Client: My target is a bacterial DNA-binding protein, or possibly one domain of it: MTFIDFKKLLLDAEITIPKFSKLIKVSEKNLQAYKQKGVVPNTIAVIVTCFSQMKKNGMDYHSIIDSLELEAKTKKGAGFSKKEKDNSHKTKQKINID

The starting design is a 68-residue minibinder: SEELMVAILEAALRQYRAGEVSEAAFRRFVDALEEVLDSDGDEDEDDEEFVRALRRIIRRARREIEAS

Predicted starting complex, target first:
Amino acid sequence: MTFIDFKKLLLDAEITIPKFSKLIKVSEKNLQAYKQKGVVPNTIAVIVTCFSQMKKNGMDYHSIIDSLELEAKTKKGAGFSKKEKDNSHKTKQKINID
Amino acid sequence: SEELMVAILEAALRQYRAGEVSEAAFRRFVDALEEVLDSDGDEDEDDEEFVRALRRIIRRARREIEAS
Repeated sequence: MTFIDFKKLLLDAEITIPKFSKLIKVSEKNLQAYKQKGVVPNTIAVIVTCFSQMKKNGMDYHSIIDSLELEAKTKKGAGFSKKEKDNSHKTKQKINID
Repeated sequence: SEELMVAILEAALRQYRAGEVSEAAFRRFVDALEEVLDSDGDEDEDDEEFVRALRRIIRRARREIEAS
């Protein structure tokens, strides 16, 4: 999926870049880096397609977004395990290679 | 992440089960997601796990359509 198509799908779904970055846990800076690449990764492409297709098909995606924002706040409060998991993965690989 | 995708698709399936979305509309939604997966570029191992989880959920969604 091209970055242009990605931005079009976000606009179609009426989702701002700041809101989308929070939902998928990717900084706006990292999303803007895909602009230079010209393409977005599969994970981002599928998620934005979900929201745009829900809108096109008359499906209620706003309640899903609201629910996910509540889960994001809960994960932020419990984020210790997620952050430690990412750091542990990095440390684990470094130990094996060093 | 995989959890985000699962939450979105489970909510969509609930709407279909409740009759809030027609079979044709839900099938178009599922078809569009599968099309994006089939046209993906190269990604890391996290992308492969994401794709595997999504294909499993798509199969579940298609089984729900057939059972209707």

Where do they meet?

Consultant: On a mostly helical, largely hydrophobic target surface. The binder's first helix sets L4, M5, I8 and A11 against target residues including V46, I47, F51 and I64. Its second helix covers target T49, C50, Q53 and M54, and its third reaches target T43 and V46. All structures and effects on binding here are computed predictions, not measurements.

Client: The starting design is the current lead, then. What do I8V and V21W do to it?

Consultant: Predicted binding is essentially unchanged, so neither is kept. In helix 1, the smaller V8 retains target M54 but loses C50 and F51. In the loop, W21 adds target N57 to its M59 contact, while binder Q15 loses its hydrogen bond to the target's D60 backbone. Gains and losses may cancel.

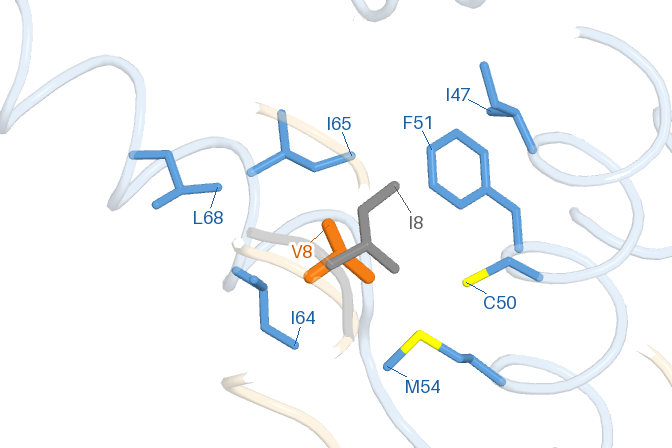
I8V near target C50, F51 and M54, with the old side chain gray, the new one orange and target residues blue. Dashes in these pictures mark polar contacts in a single prediction; the discussion ignores those that don't recur across predictions.

Client: And I8L?

Consultant: This variant ranks better and becomes the current lead. L8 keeps target C50, F51 and M54 and also reaches Y61 and I64. Leucine is the same size as isoleucine but branches farther from the backbone, which probably suits both the helix and this hydrophobic pocket.

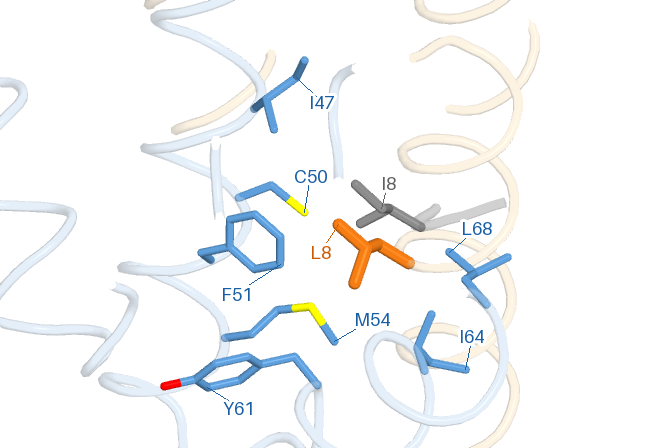
I8L among target C50, F51, M54, Y61 and I64.

Client: What about E3Q?

Consultant: It ranks about the same and is not retained. E3, in helix 1, only grazes target K25, and glutamine finds no lasting partner. That charge pairing appears to contribute little.

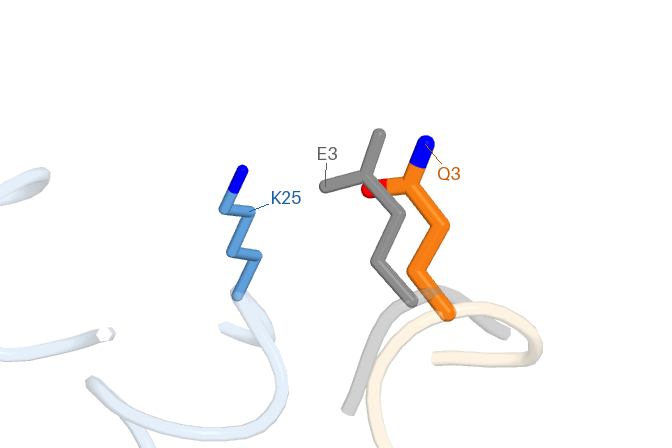
E3Q beside target K25.

Client: How do A12L and L54M fare together?

Consultant: They are far inferior by the score and are dropped. In helix 1, L12 presses against target M54 and M59, which alanine scarcely reaches. In helix 3, the new methionine loosens the contact with target V46. Binder L4 also loses target L23 and F51, and binder Q15 loses its hydrogen bond. Extra bulk may displace helix 1, but either mutation could be responsible.

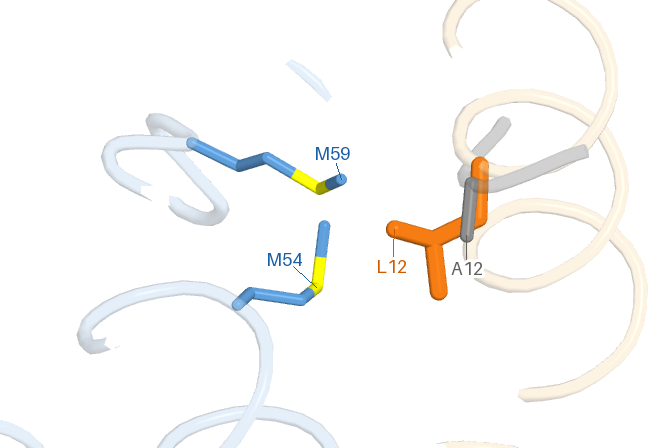
A12L next to target M54 and M59.

Client: What happens with D46T?

Consultant: Predicted binding is about unchanged, and the current lead stays. Binder D46, in helix 3, rests against target T43, whereas threonine has no stable contact. That interaction seems dispensable.

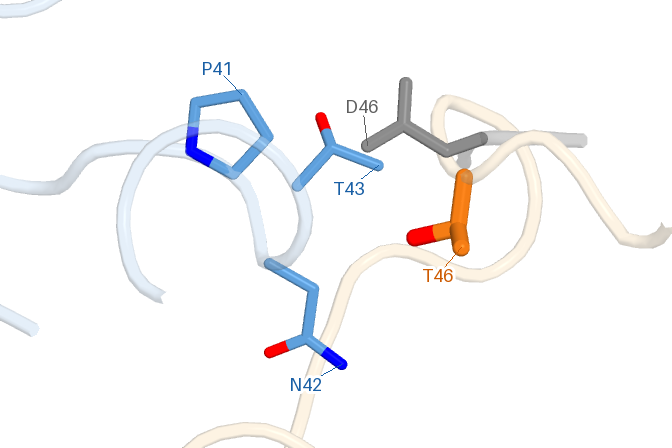
D46T near target P41, N42 and T43.

Client: And E3R with F29W?

Consultant: The pair is predicted to bind worse and is set aside. R3 puts a positive charge near target K75, which may repel it. In helix 2, W29 meets the same target residues as phenylalanine, C50, Q53, M54 and M59, so its larger ring gains no new partner. The two effects cannot be separated here.

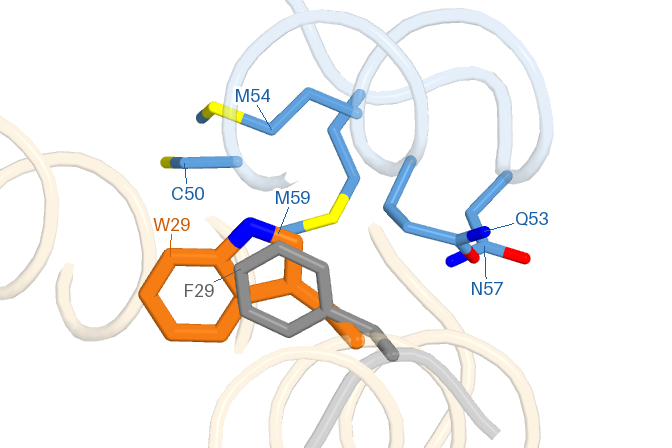
F29W against target C50, Q53, M54 and M59.

Client: What does L33G do?

Consultant: It reduces predicted binding, so leucine stays. From helix 2, L33 covers target T49 and C50, while glycine merely brushes target V46. Removing the side chain probably leaves a gap, and glycine's flexibility may also weaken the helix.

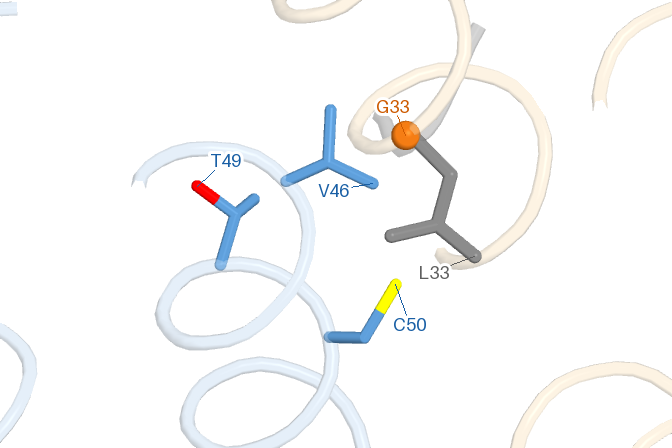
L33G facing target V46, T49 and C50.

Client: How about Q15E plus L54F?

Consultant: That variant ranks worse and is discarded. Q15, in helix 1, lies against target M59 and D60 and hydrogen-bonds to the D60 backbone. Glutamate keeps only a faint touch on target M59, perhaps because it cannot donate a hydrogen bond and brings negative charge toward an aspartate. Binder F54 still meets target V46. The contacts point toward Q15E, without isolating it.

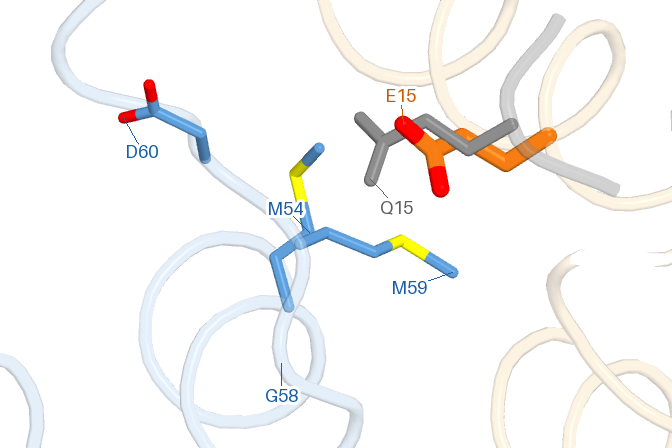
Q15E near target M59 and D60.

Client: What about D40I?

Consultant: Predicted binding is improved, and D40I joins I8L in the current lead. The loop aspartate only skims target M1, V40 and N42. Isoleucine settles against target N42, and binder D47 gains a hydrogen bond to that same residue. This plausibly secures the edge of the interface, although a few contacts disappear, including binder L54 with target V46.

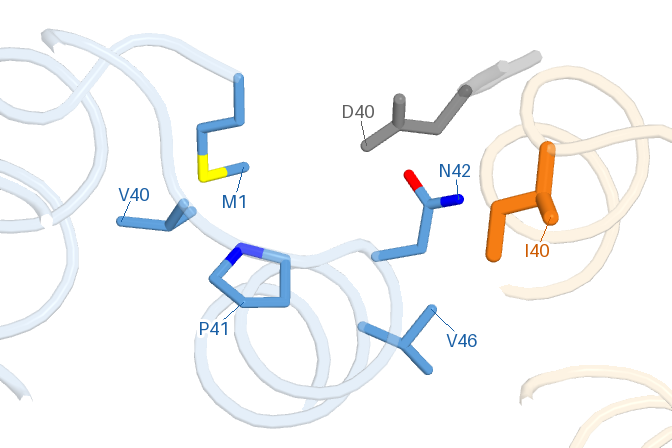
D40I beside target M1, V40 and N42.

Client: And V36K?

Consultant: It is level by the score, so valine remains. At this helix 2 position, lysine keeps target V46 and T49 and adds A45, while binder L4 loses target F51. The hydrocarbon part of lysine can probably stand in for valine.

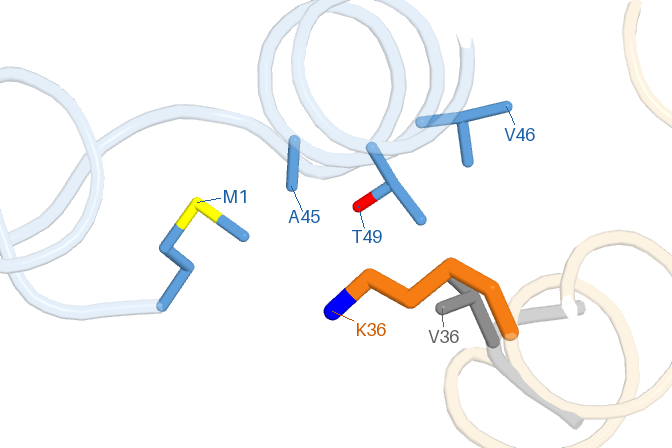
V36K alongside target A45, V46 and T49.

Client: What comes of S1M with A32P?

Consultant: They rank worse, and neither is carried forward. The binder's terminal serine hardly reaches target I24 and I47, whereas methionine contacts both, plus target T43 and I44. P32 keeps alanine's contact with target Q53, but proline lacks the backbone amide hydrogen a helix uses and may distort helix 2. Either mutation could carry the cost.

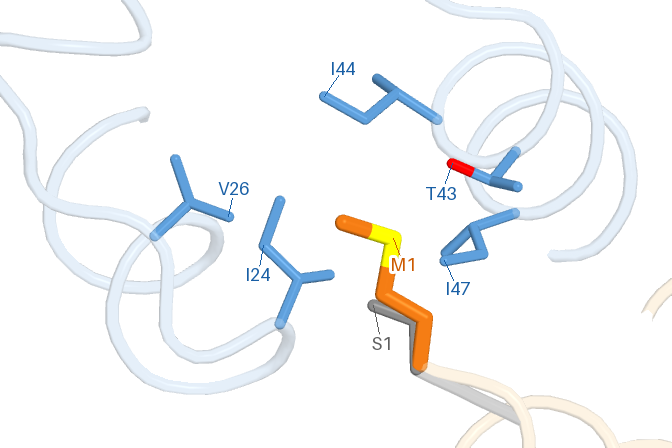
S1M near target I24, T43, I44 and I47.

Client: How do E2M and E49R do?

Consultant: This variant is superior by the score, and both enter the current lead. Neither position, in helices 1 and 3 respectively, has a persistent target contact before or after. The only gain is packing between binder D47 and target N42, so the contacts explain little. Making this acidic binder less negative might help, but that is conjecture.

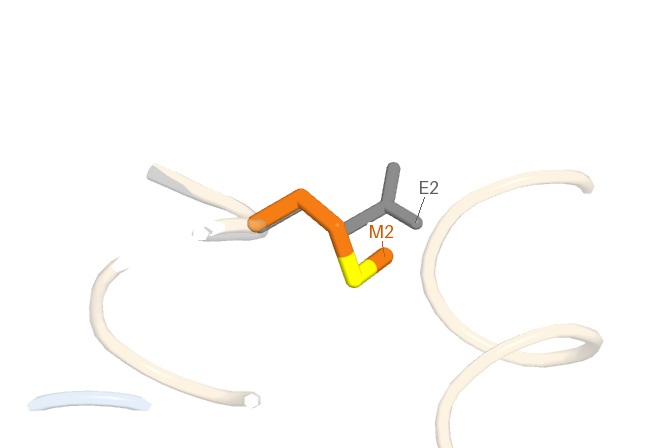
E2M, with the old binder overlaid on the new pose and no target residue near enough to draw.

Client: What does S1M do alone?

Consultant: It is predicted to bind worse, so serine stays. Methionine replaces a glancing contact with target I47 by packing against target I24, I44 and I47. That looks attractive chemically, and no other contact is lost, so the contacts do not account for the result. More hydrophobic contact need not mean a better prediction.

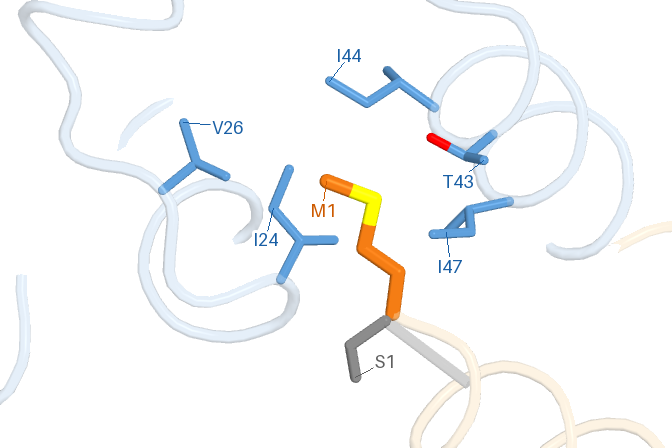
S1M beside target I24, I44 and I47.

Client: And S1M combined with A11E?

Consultant: Predicted binding is reduced, and the current lead stands. The methionine meets target I44 and I47. E11, in helix 1, still touches target I64, but places a charge against a hydrophobic side chain. Binder Q15 and V36 lose packing with target D60 and V46, respectively. Since S1M alone ranks worse, the share due to A11E is unclear.

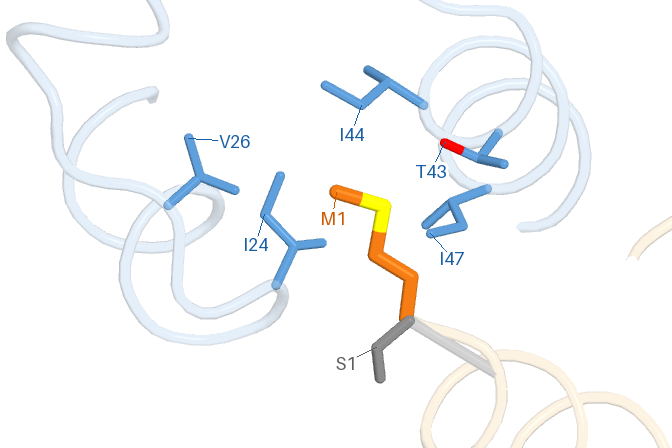
S1M with target I24, I44 and I47 nearby.

Client: What about A25S and F29L?

Consultant: They rank far worse and are rejected. Both sit in helix 2. S25 turns a marginal contact with target N57 into packing and a backbone hydrogen bond. L29 keeps target C50, M54 and M59 but loses Q53. Phenylalanine's broad ring may fill this surface better than leucine, though A25S could also contribute.

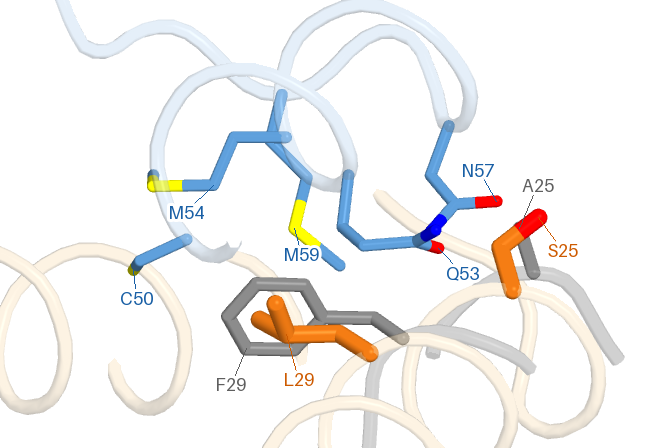
F29L and A25S facing target C50, Q53, M54, N57 and M59.

Client: How does V36K fare on the current lead?

Consultant: Again it ranks about the same and is left out. Lysine adds target A45 to valine's V46 and T49 contacts, suggesting that this position tolerates a longer side chain without profiting from it.

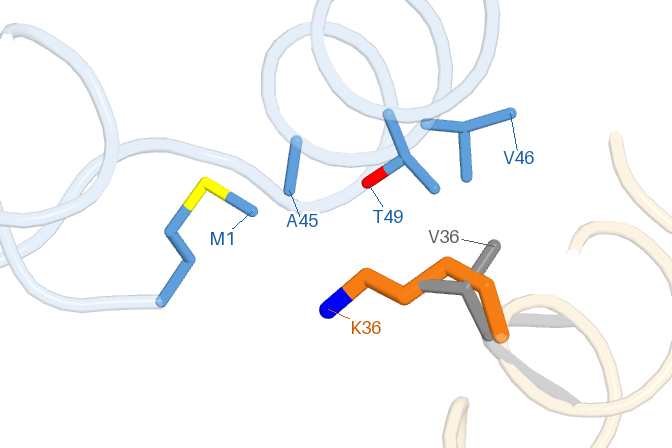
V36K near target A45, V46 and T49.

Client: And V6S?

Consultant: Predicted binding is effectively unchanged, so V6 stays. Neither side chain consistently engages the target from this helix 1 position, which probably explains the indifference.

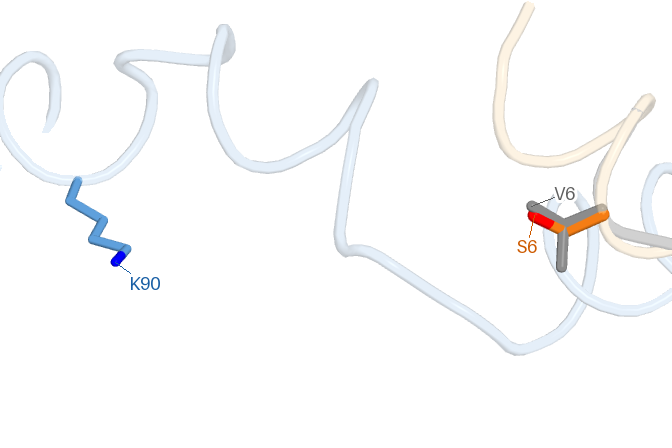
V6S shown with target K90.

Client: What happens with S1M and I58L?

Consultant: The pair is inferior by the score and is not adopted. Methionine contacts target I24, T43, I44 and I47, while binder V36 loses target V46. Position 58, in helix 3, has no regular target partner either way. The result is consistent with S1M alone and says little about I58L.

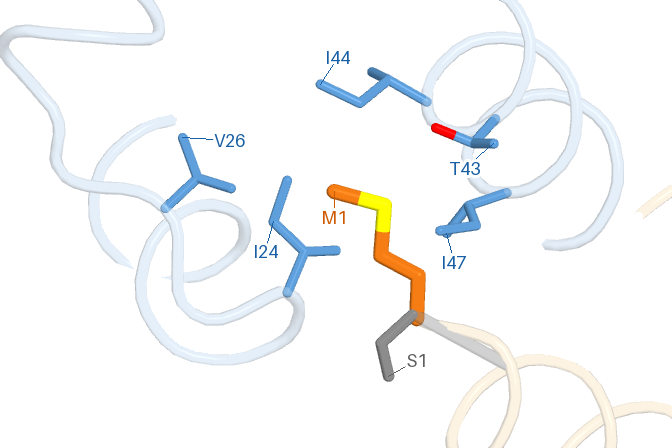
S1M among target I24, T43, I44 and I47.

Client: Which design is best overall?

Consultant: The one carrying E2M, I8L, D40I and E49R. It ranks far better than the start, and its interface is confidently predicted. Its sequence is: SMELMVALLEAALRQYRAGEVSEAAFRRFVDALEEVLDSIGDEDEDDERFVRALRRIIRRARREIEAS

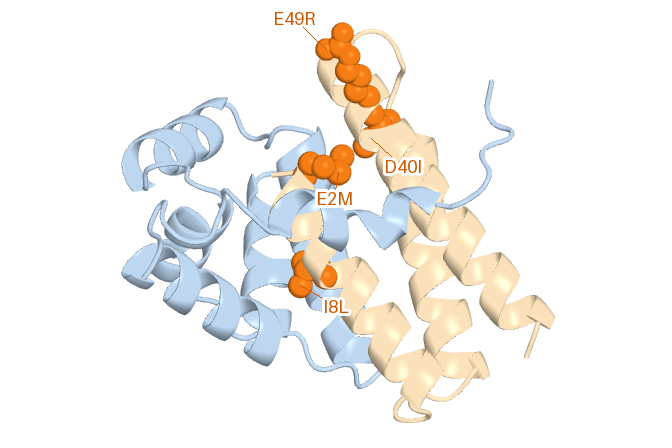
The whole final complex, with the target pale blue, the binder pale orange and side chains that differ from the start as orange spheres.

Client: So what does this target want from a binder?

Consultant: The predictions favor a closely fitted hydrophobic center over target C50, F51 and M54. That means leucine at binder position 8, phenylalanine at 29 and leucine at 33, supported by binder L4 and M5. Binder V36, L37 and F50 cover target V46, with lysine tolerated at 36.

At the rim, they favor isoleucine over aspartate at binder position 40. The best design also has hydrogen bonds from binder Q15 to the target's D60 backbone, binder R28 to target N57, and binder D47 to target N42. Binder M2 and R49 are favored as a pair, for unclear reasons.

The clearest things to avoid are methionine at binder position 1 and glycine at 33. With less certainty, because these come only from paired mutations, the predictions also discourage resizing F29, adding bulk at 12, replacing L54, and placing glutamate at 11 or 15, arginine at 3 or proline at 32.